Researcher: A cysteine flanked by glutamates sits on a helix at this binding site. The target comes from a Cyanophyceae diguanylate cyclase with PAS/PAC and GAF sensors, and the binder is a two-helix miniprotein of 64 residues.

Target: MDLLKQLAAQLAIAISQAELYQRLQDANQELKRIATLDGLTLIPNRRCFDEYLECEWARSVRDRTPLSLILCDVDFFKLYNDTYGHQAGDACLKKVAAALNRSVERCLGNSEEWETGEVPEDENLFLAARYGGEEFAVILPNRDAASALRAAKAIRSEMESLKLPHAKSGVSKYVTLSMGIATTVADSEVLVKLILAADQALYRAKEQGRDRIVLS

Starting binder: SLTRPERALRLMQRLVELAREREAARQAYIAAASSSPAIREARMDRLRDVIRQFIRVYRRYLRV

The predicted pose of the binder on its target:
Amino acid sequence: MDLLKQLAAQLAIAISQAELYQRLQDANQELKRIATLDGLTLIPNRRCFDEYLECEWARSVRDRTPLSLILCDVDFFKLYNDTYGHQAGDACLKKVAAALNRSVERCLGNSEEWETGEVPEDENLFLAARYGGEEFAVILPNRDAASALRAAKAIRSEMESLKLPHAKSGVSKYVTLSMGIATTVADSEVLVKLILAADQALYRAKEQGRDRIVLS
Amino acid sequence: SLTRPERALRLMQRLVELAREREAARQAYIAAASSSPAIREARMDRLRDVIRQFIRVYRRYLRV
């Protein structure tokens, strides 16, 4: 009698948990369908990133405030896939995305002053996104170059803490990122120039030996 | 009184709603290309507001 009651209770819990899991999976699929989250890493995708960047650029020009952009590449990622296989490469990208999210959270962890109602918390909403296959990006509203460099260093620190082995890397025992930073200040510049500057800084980071941060 | 899985689901359902609102706001912004500057700015501001709401809820989801 007691055993049957225990089995029934365990089954009811398992069914309820399975139903919650299925509903979470359905919501994830819908977010992917609407082109909002990256299907592998479940962070914002490039489309969401581009839309937010355009919106924040327009506001930064209007308000004459700084806007910073960090572009990141995973160093030697094709070689990583060749060495460990595609499934290991996918797991690597998920861990990079998680490190970016933690870095963004840490940069906002000292935002308790914003919750007093004097400065709206939402004026400094950073967004980390998957920009391409092995490319990631971060939008930093209201941040100058020095502040963006501190955020990029936080990202590098999170990556170092992962200690993801990369036996064939040309620069480290571990998976590393190359990062390029660009900042615009309240000038009526064309948005594409900001993106190009960050991309050129990223190219220089890779050309200078990878595993580093370059300001434009 | 909500459990962690139930909070996660509520936040994910809110994210789905905001993603749909983002798509609608994006279409409204695109459709306003020949509208007055004031209308275009209002549509851009609406799109920005929806994306920012999405980011806030997404961050709460990550903390669950």

Modeller: Every structure and outcome here is computed, so none should be taken as a measurement.

Researcher: On the binder's second helix, L47 rests against that cysteine, target C55. What does L47->W do?

Modeller: It outperforms the start in silico and becomes the current lead. W47 keeps the C55 contact, spreads across target E51 and E54, and hydrogen-bonds to E51. The indole probably suits this patch by pairing a broad surface with a hydrogen-bond donor.

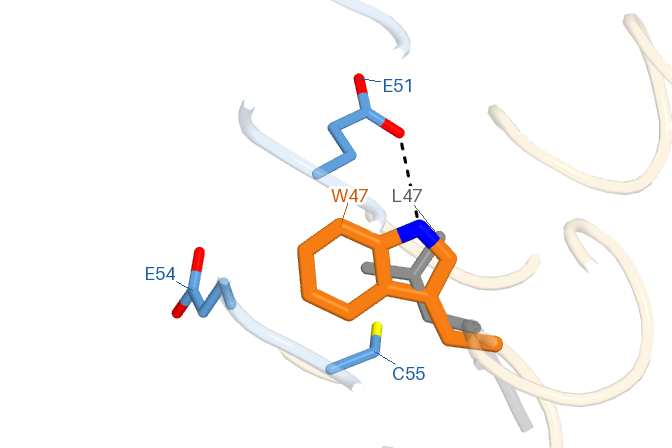
L47->W beside target E51, E54 and C55, with the old side chain gray, the new one orange and target residues blue. Throughout, dashed lines are the polar contacts of just the one model drawn; the text counts only contacts that most of the models share.

Researcher: Binder Q13, on the first helix, only grazes target R23. What about Q13->L?

Modeller: The mutant ties with the current lead and is not kept. Leucine merely brushes target R23 and A27, probably too lightly for its hydrophobicity to matter.

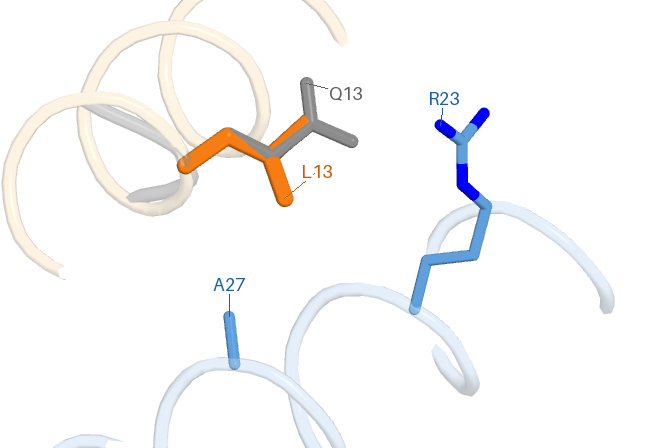
Q13->L near target R23 and A27.

Researcher: Take V16->I + Y58->N. First-helix V16 contacts target A27, E30 and L31. Second-helix Y58 lies against target L37 and P44, and hydrogen-bonds to N101 and the L42 backbone.

Modeller: This pair outperforms the current lead in silico, and both substitutions carry forward. I16 touches the same residues as valine, while N58 retains only the backbone bond. Isoleucine may fit the helix better, or asparagine may relieve crowding, but neither can be credited alone.

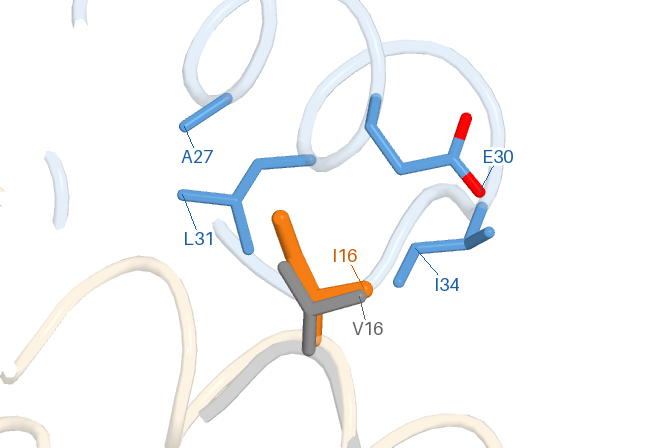
V16->I with target A27, E30, L31 and I34.

Researcher: Second-helix R48 runs along target C55, E56 and R59, forming a salt bridge with E56. How does R48->V fare?

Modeller: It underperforms in silico by a wide margin and is dropped. Valine still meets target C55 and R59, and removes the like-charge pairing with the latter, but loses E56 entirely. A short, beta-branched side chain may lack the reach, and is also less favorable in a helix.

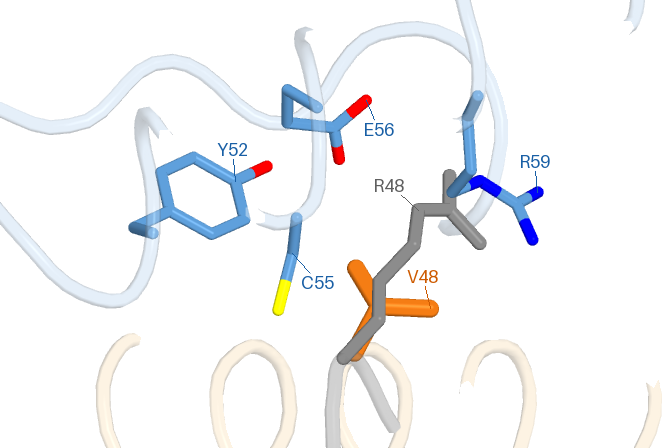
R48->V with target Y52, C55, E56 and R59.

Researcher: And E41->D + N58->S? On the second helix, E41 forms a salt bridge with target R62, and N58 bonds to the target's L42 backbone.

Modeller: The prediction hardly moves, so the current lead stays. Both shorter side chains lose those interactions, while binder R59 gains a hydrogen bond to target N101. Either the lost contacts contribute little or changes elsewhere compensate.

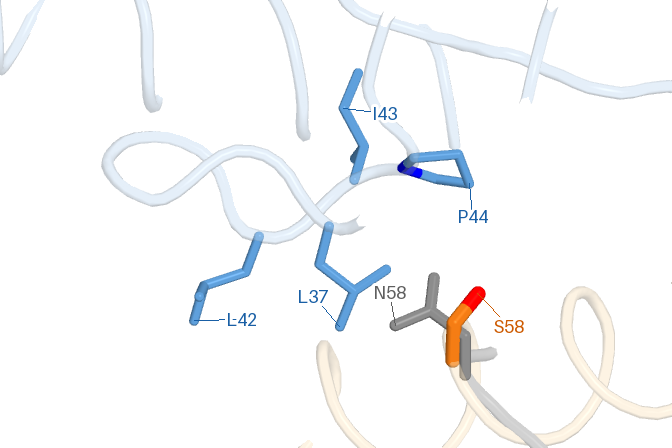
N58->S near target L37, L42, I43 and P44.

Researcher: First-helix A19 sits against I34 and T36 in a target loop. What happens with A19->D?

Modeller: The mutant outperforms the current lead in silico and replaces it. D19 still touches I34 and adds hydrogen bonds to target T36 and the A35 backbone. Nearby, binder R26 gains a salt bridge with target E51. The carboxylate probably satisfies loop donors that a methyl group cannot.

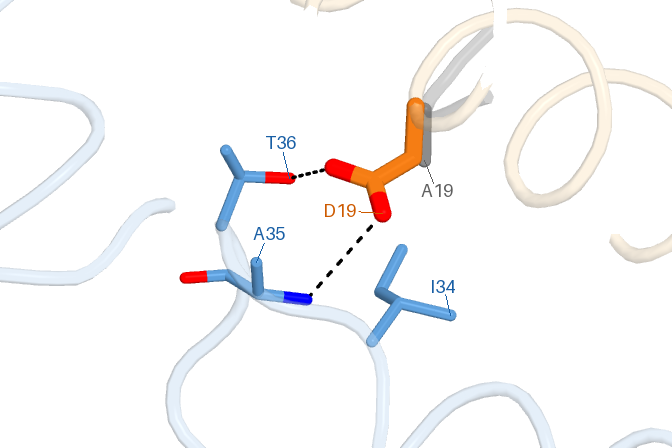
A19->D beside target I34, A35 and T36.

Researcher: Consider R48->L + R59->E. Binder R48 bridges to target E56, while binder R59, further along that helix, touches target F126 and hydrogen-bonds to its backbone and to N101.

Modeller: Together they match the current lead, and neither is adopted. L48 lies against target Y52, C55, E56 and R59, whereas binder E59 makes only glancing contact. Leucine's packing may offset the lost polar bonds, though the pair obscures each substitution's effect.

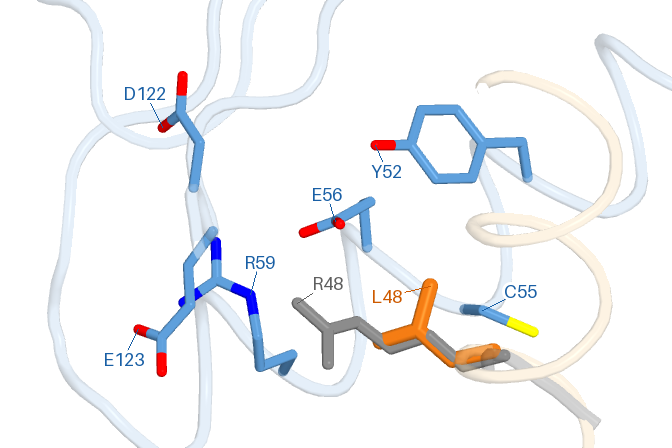
R48->L among target Y52, C55, E56 and R59.

Researcher: P5, early in the binder's first helix, scarcely reaches target L20 and L24. What of P5->I?

Modeller: It comes out about even, so proline stays. I5 settles against target L20, but this peripheral hydrophobic contact seems to add little.

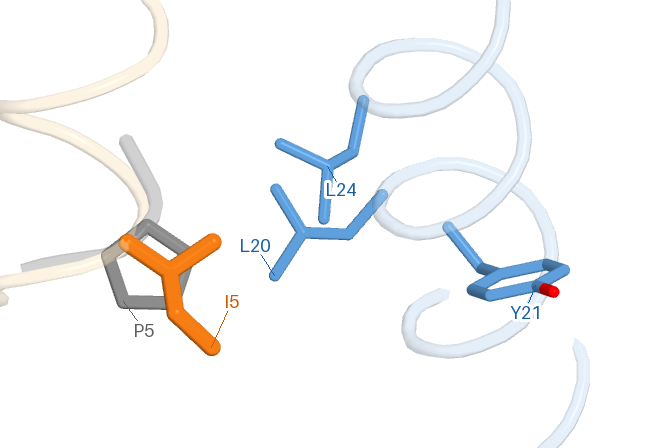
P5->I near target L20, Y21 and L24.

Researcher: Binder E41 both touches target R62 and pairs with its charge. How does E41->S compare?

Modeller: There is no clear change, and the current lead stands. Serine gives up the salt bridge and hardly reaches R62. As the earlier aspartate also suggests, that bridge looks dispensable, perhaps because binder D45 pairs with the same arginine.

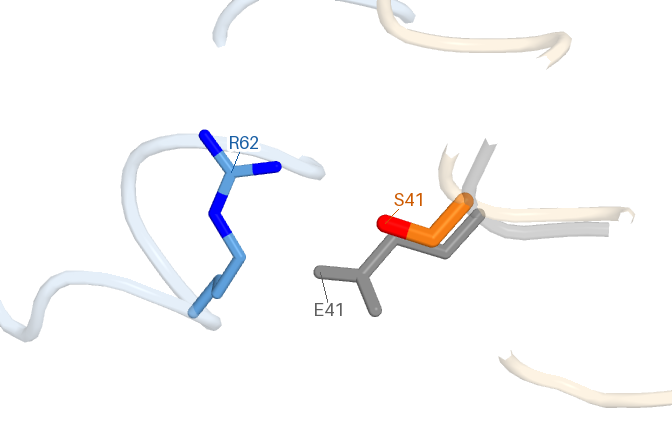
E41->S beside target R62.

Researcher: What about R48->L alone, replacing the arginine that contacts target C55, E56 and R59?

Modeller: It performs on a par with the current lead and is set aside. Leucine keeps those neighbors without the salt bridge and adds target Y52, while binder R52 loses its hold on that tyrosine. Compared with valine, this suggests that reach or helical fit matters more here than charge.

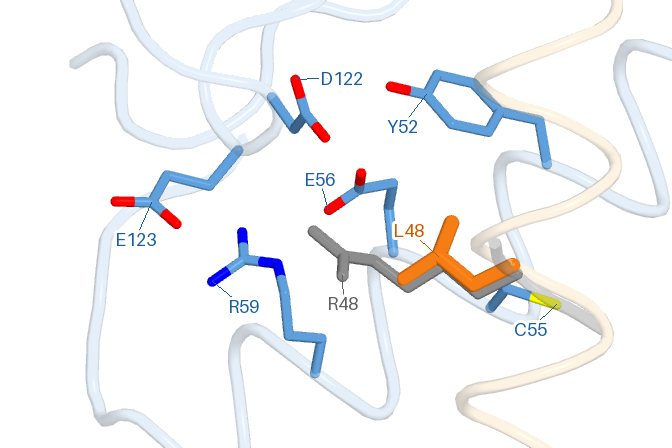
R48->L with target Y52, C55, E56 and R59.

Researcher: Second-helix F54 nestles among target I34, T36, L37 and C48. What does F54->W give?

Modeller: A draw, so phenylalanine remains. Tryptophan keeps those contacts, reaches target P44 and hydrogen-bonds to T36. The contacts do not explain why no predicted gain follows.

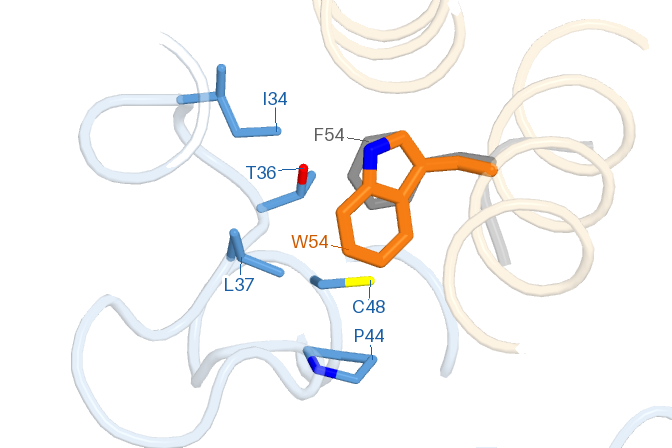
F54->W among target I34, T36, L37, P44 and C48.

Researcher: Now L15->F + N58->M. First-helix L15 leans on target L31, and binder N58 has its hydrogen bond to the target's L42 backbone.

Modeller: In silico, this mutant greatly underperforms the current lead, which stays. F15 still touches L31, while M58 trades the backbone bond for contact with target I43 and P44. Binder D19 also loses its bond to target A35, and binder R56 its salt bridge to target D122. Since the serine mutant tolerates losing the L42 bond, added bulk shifting the binder is a likelier cause, though either substitution could be responsible.

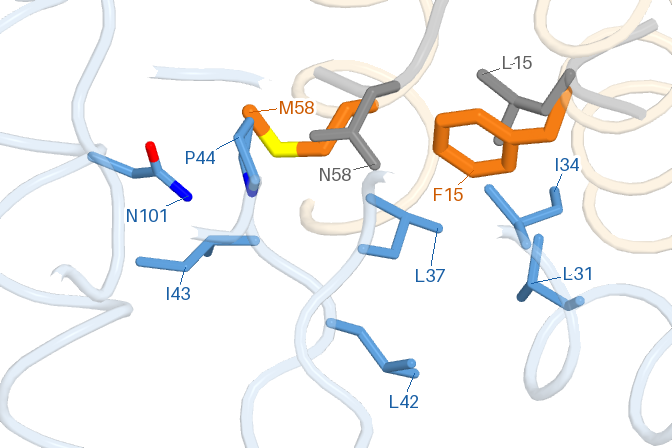
L15->F + N58->M with target L31, L42, I43 and P44.

Researcher: Second-helix D45 forms a salt bridge with target R62. Does D45->E change anything?

Modeller: Nothing appreciable, and it is not retained. Glutamate makes the same bridge, so the flexible arginine probably accommodates either length.

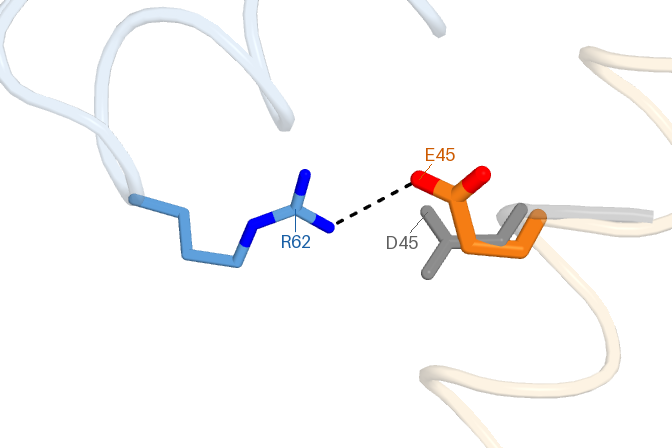
D45->E beside target R62.

Researcher: Second-helix R52 contacts target Y52, D122 and L125, bridges to E56, and hydrogen-bonds to Y52 and the D122 backbone. What follows from R52->A?

Modeller: The mutant holds level with the current lead without displacing it. Alanine gives up that whole network and just skims target L125. The contacts leave this unexplained, although exposed polar bonds often yield little because water competes for them.

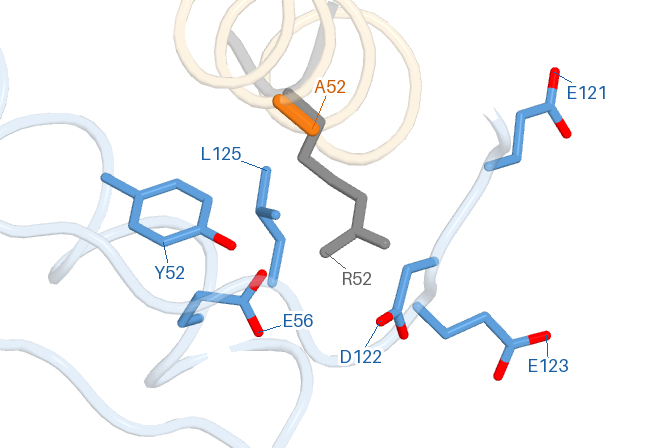
R52->A with target Y52, E56, D122 and L125.

Researcher: And R48->Q + R56->K? Binder R48 pairs with target E56, and second-helix R56 pairs with target D122 while touching L125.

Modeller: The result is essentially unchanged, and neither carries forward. Q48 touches target C55 and hydrogen-bonds to its backbone and to E56. K56 loses the salt bridge and lies against target V119 and L125. Glutamine, like leucine, still reaches E56, which may be why both are tolerated where valine is not.

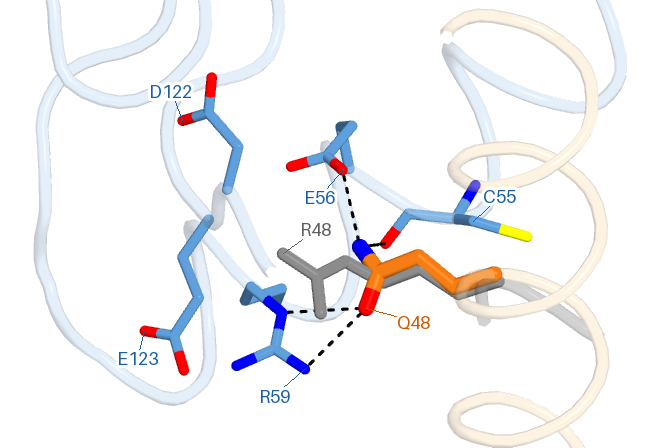
R48->Q near target C55, E56 and R59.

Researcher: Which design is best overall?

Modeller: The one carrying V16->I + A19->D + L47->W + Y58->N. It far outperforms the start in silico, and its interface is predicted with confidence.

Final binder: SLTRPERALRLMQRLIELDREREAARQAYIAAASSSPAIREARMDRWRDVIRQFIRVNRRYLRV

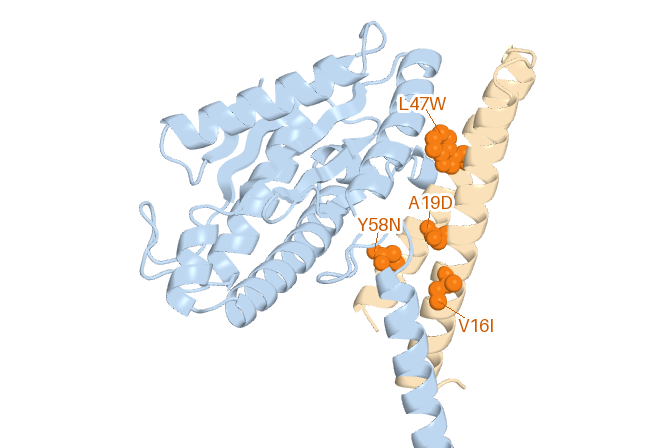
The whole final complex, with the target pale blue, the binder pale orange and side chains that differ from the start as orange spheres.

Researcher: What does this target want from a binder?

Modeller: The predictions favor tryptophan at binder position 47, covering target E51, E54 and C55, and aspartate at 19, accepting hydrogen bonds from the target's A35 and T36. They also favor isoleucine at 16 together with a small polar residue at 58, such as asparagine. Around these, binder L9, M12, I51, F54 and I55 supply hydrophobic packing in the model, though only F54 is varied here, and tryptophan serves about as well there.

Binder position 48 appears to need a side chain that reaches target E56, whether arginine, leucine or glutamine. The salt bridges from binder 41 and 52 look individually dispensable, and extra hydrophobicity at 5 or 13 brings no clear benefit. The predictions argue against valine at 48, and against combining phenylalanine at 15 with methionine at 58.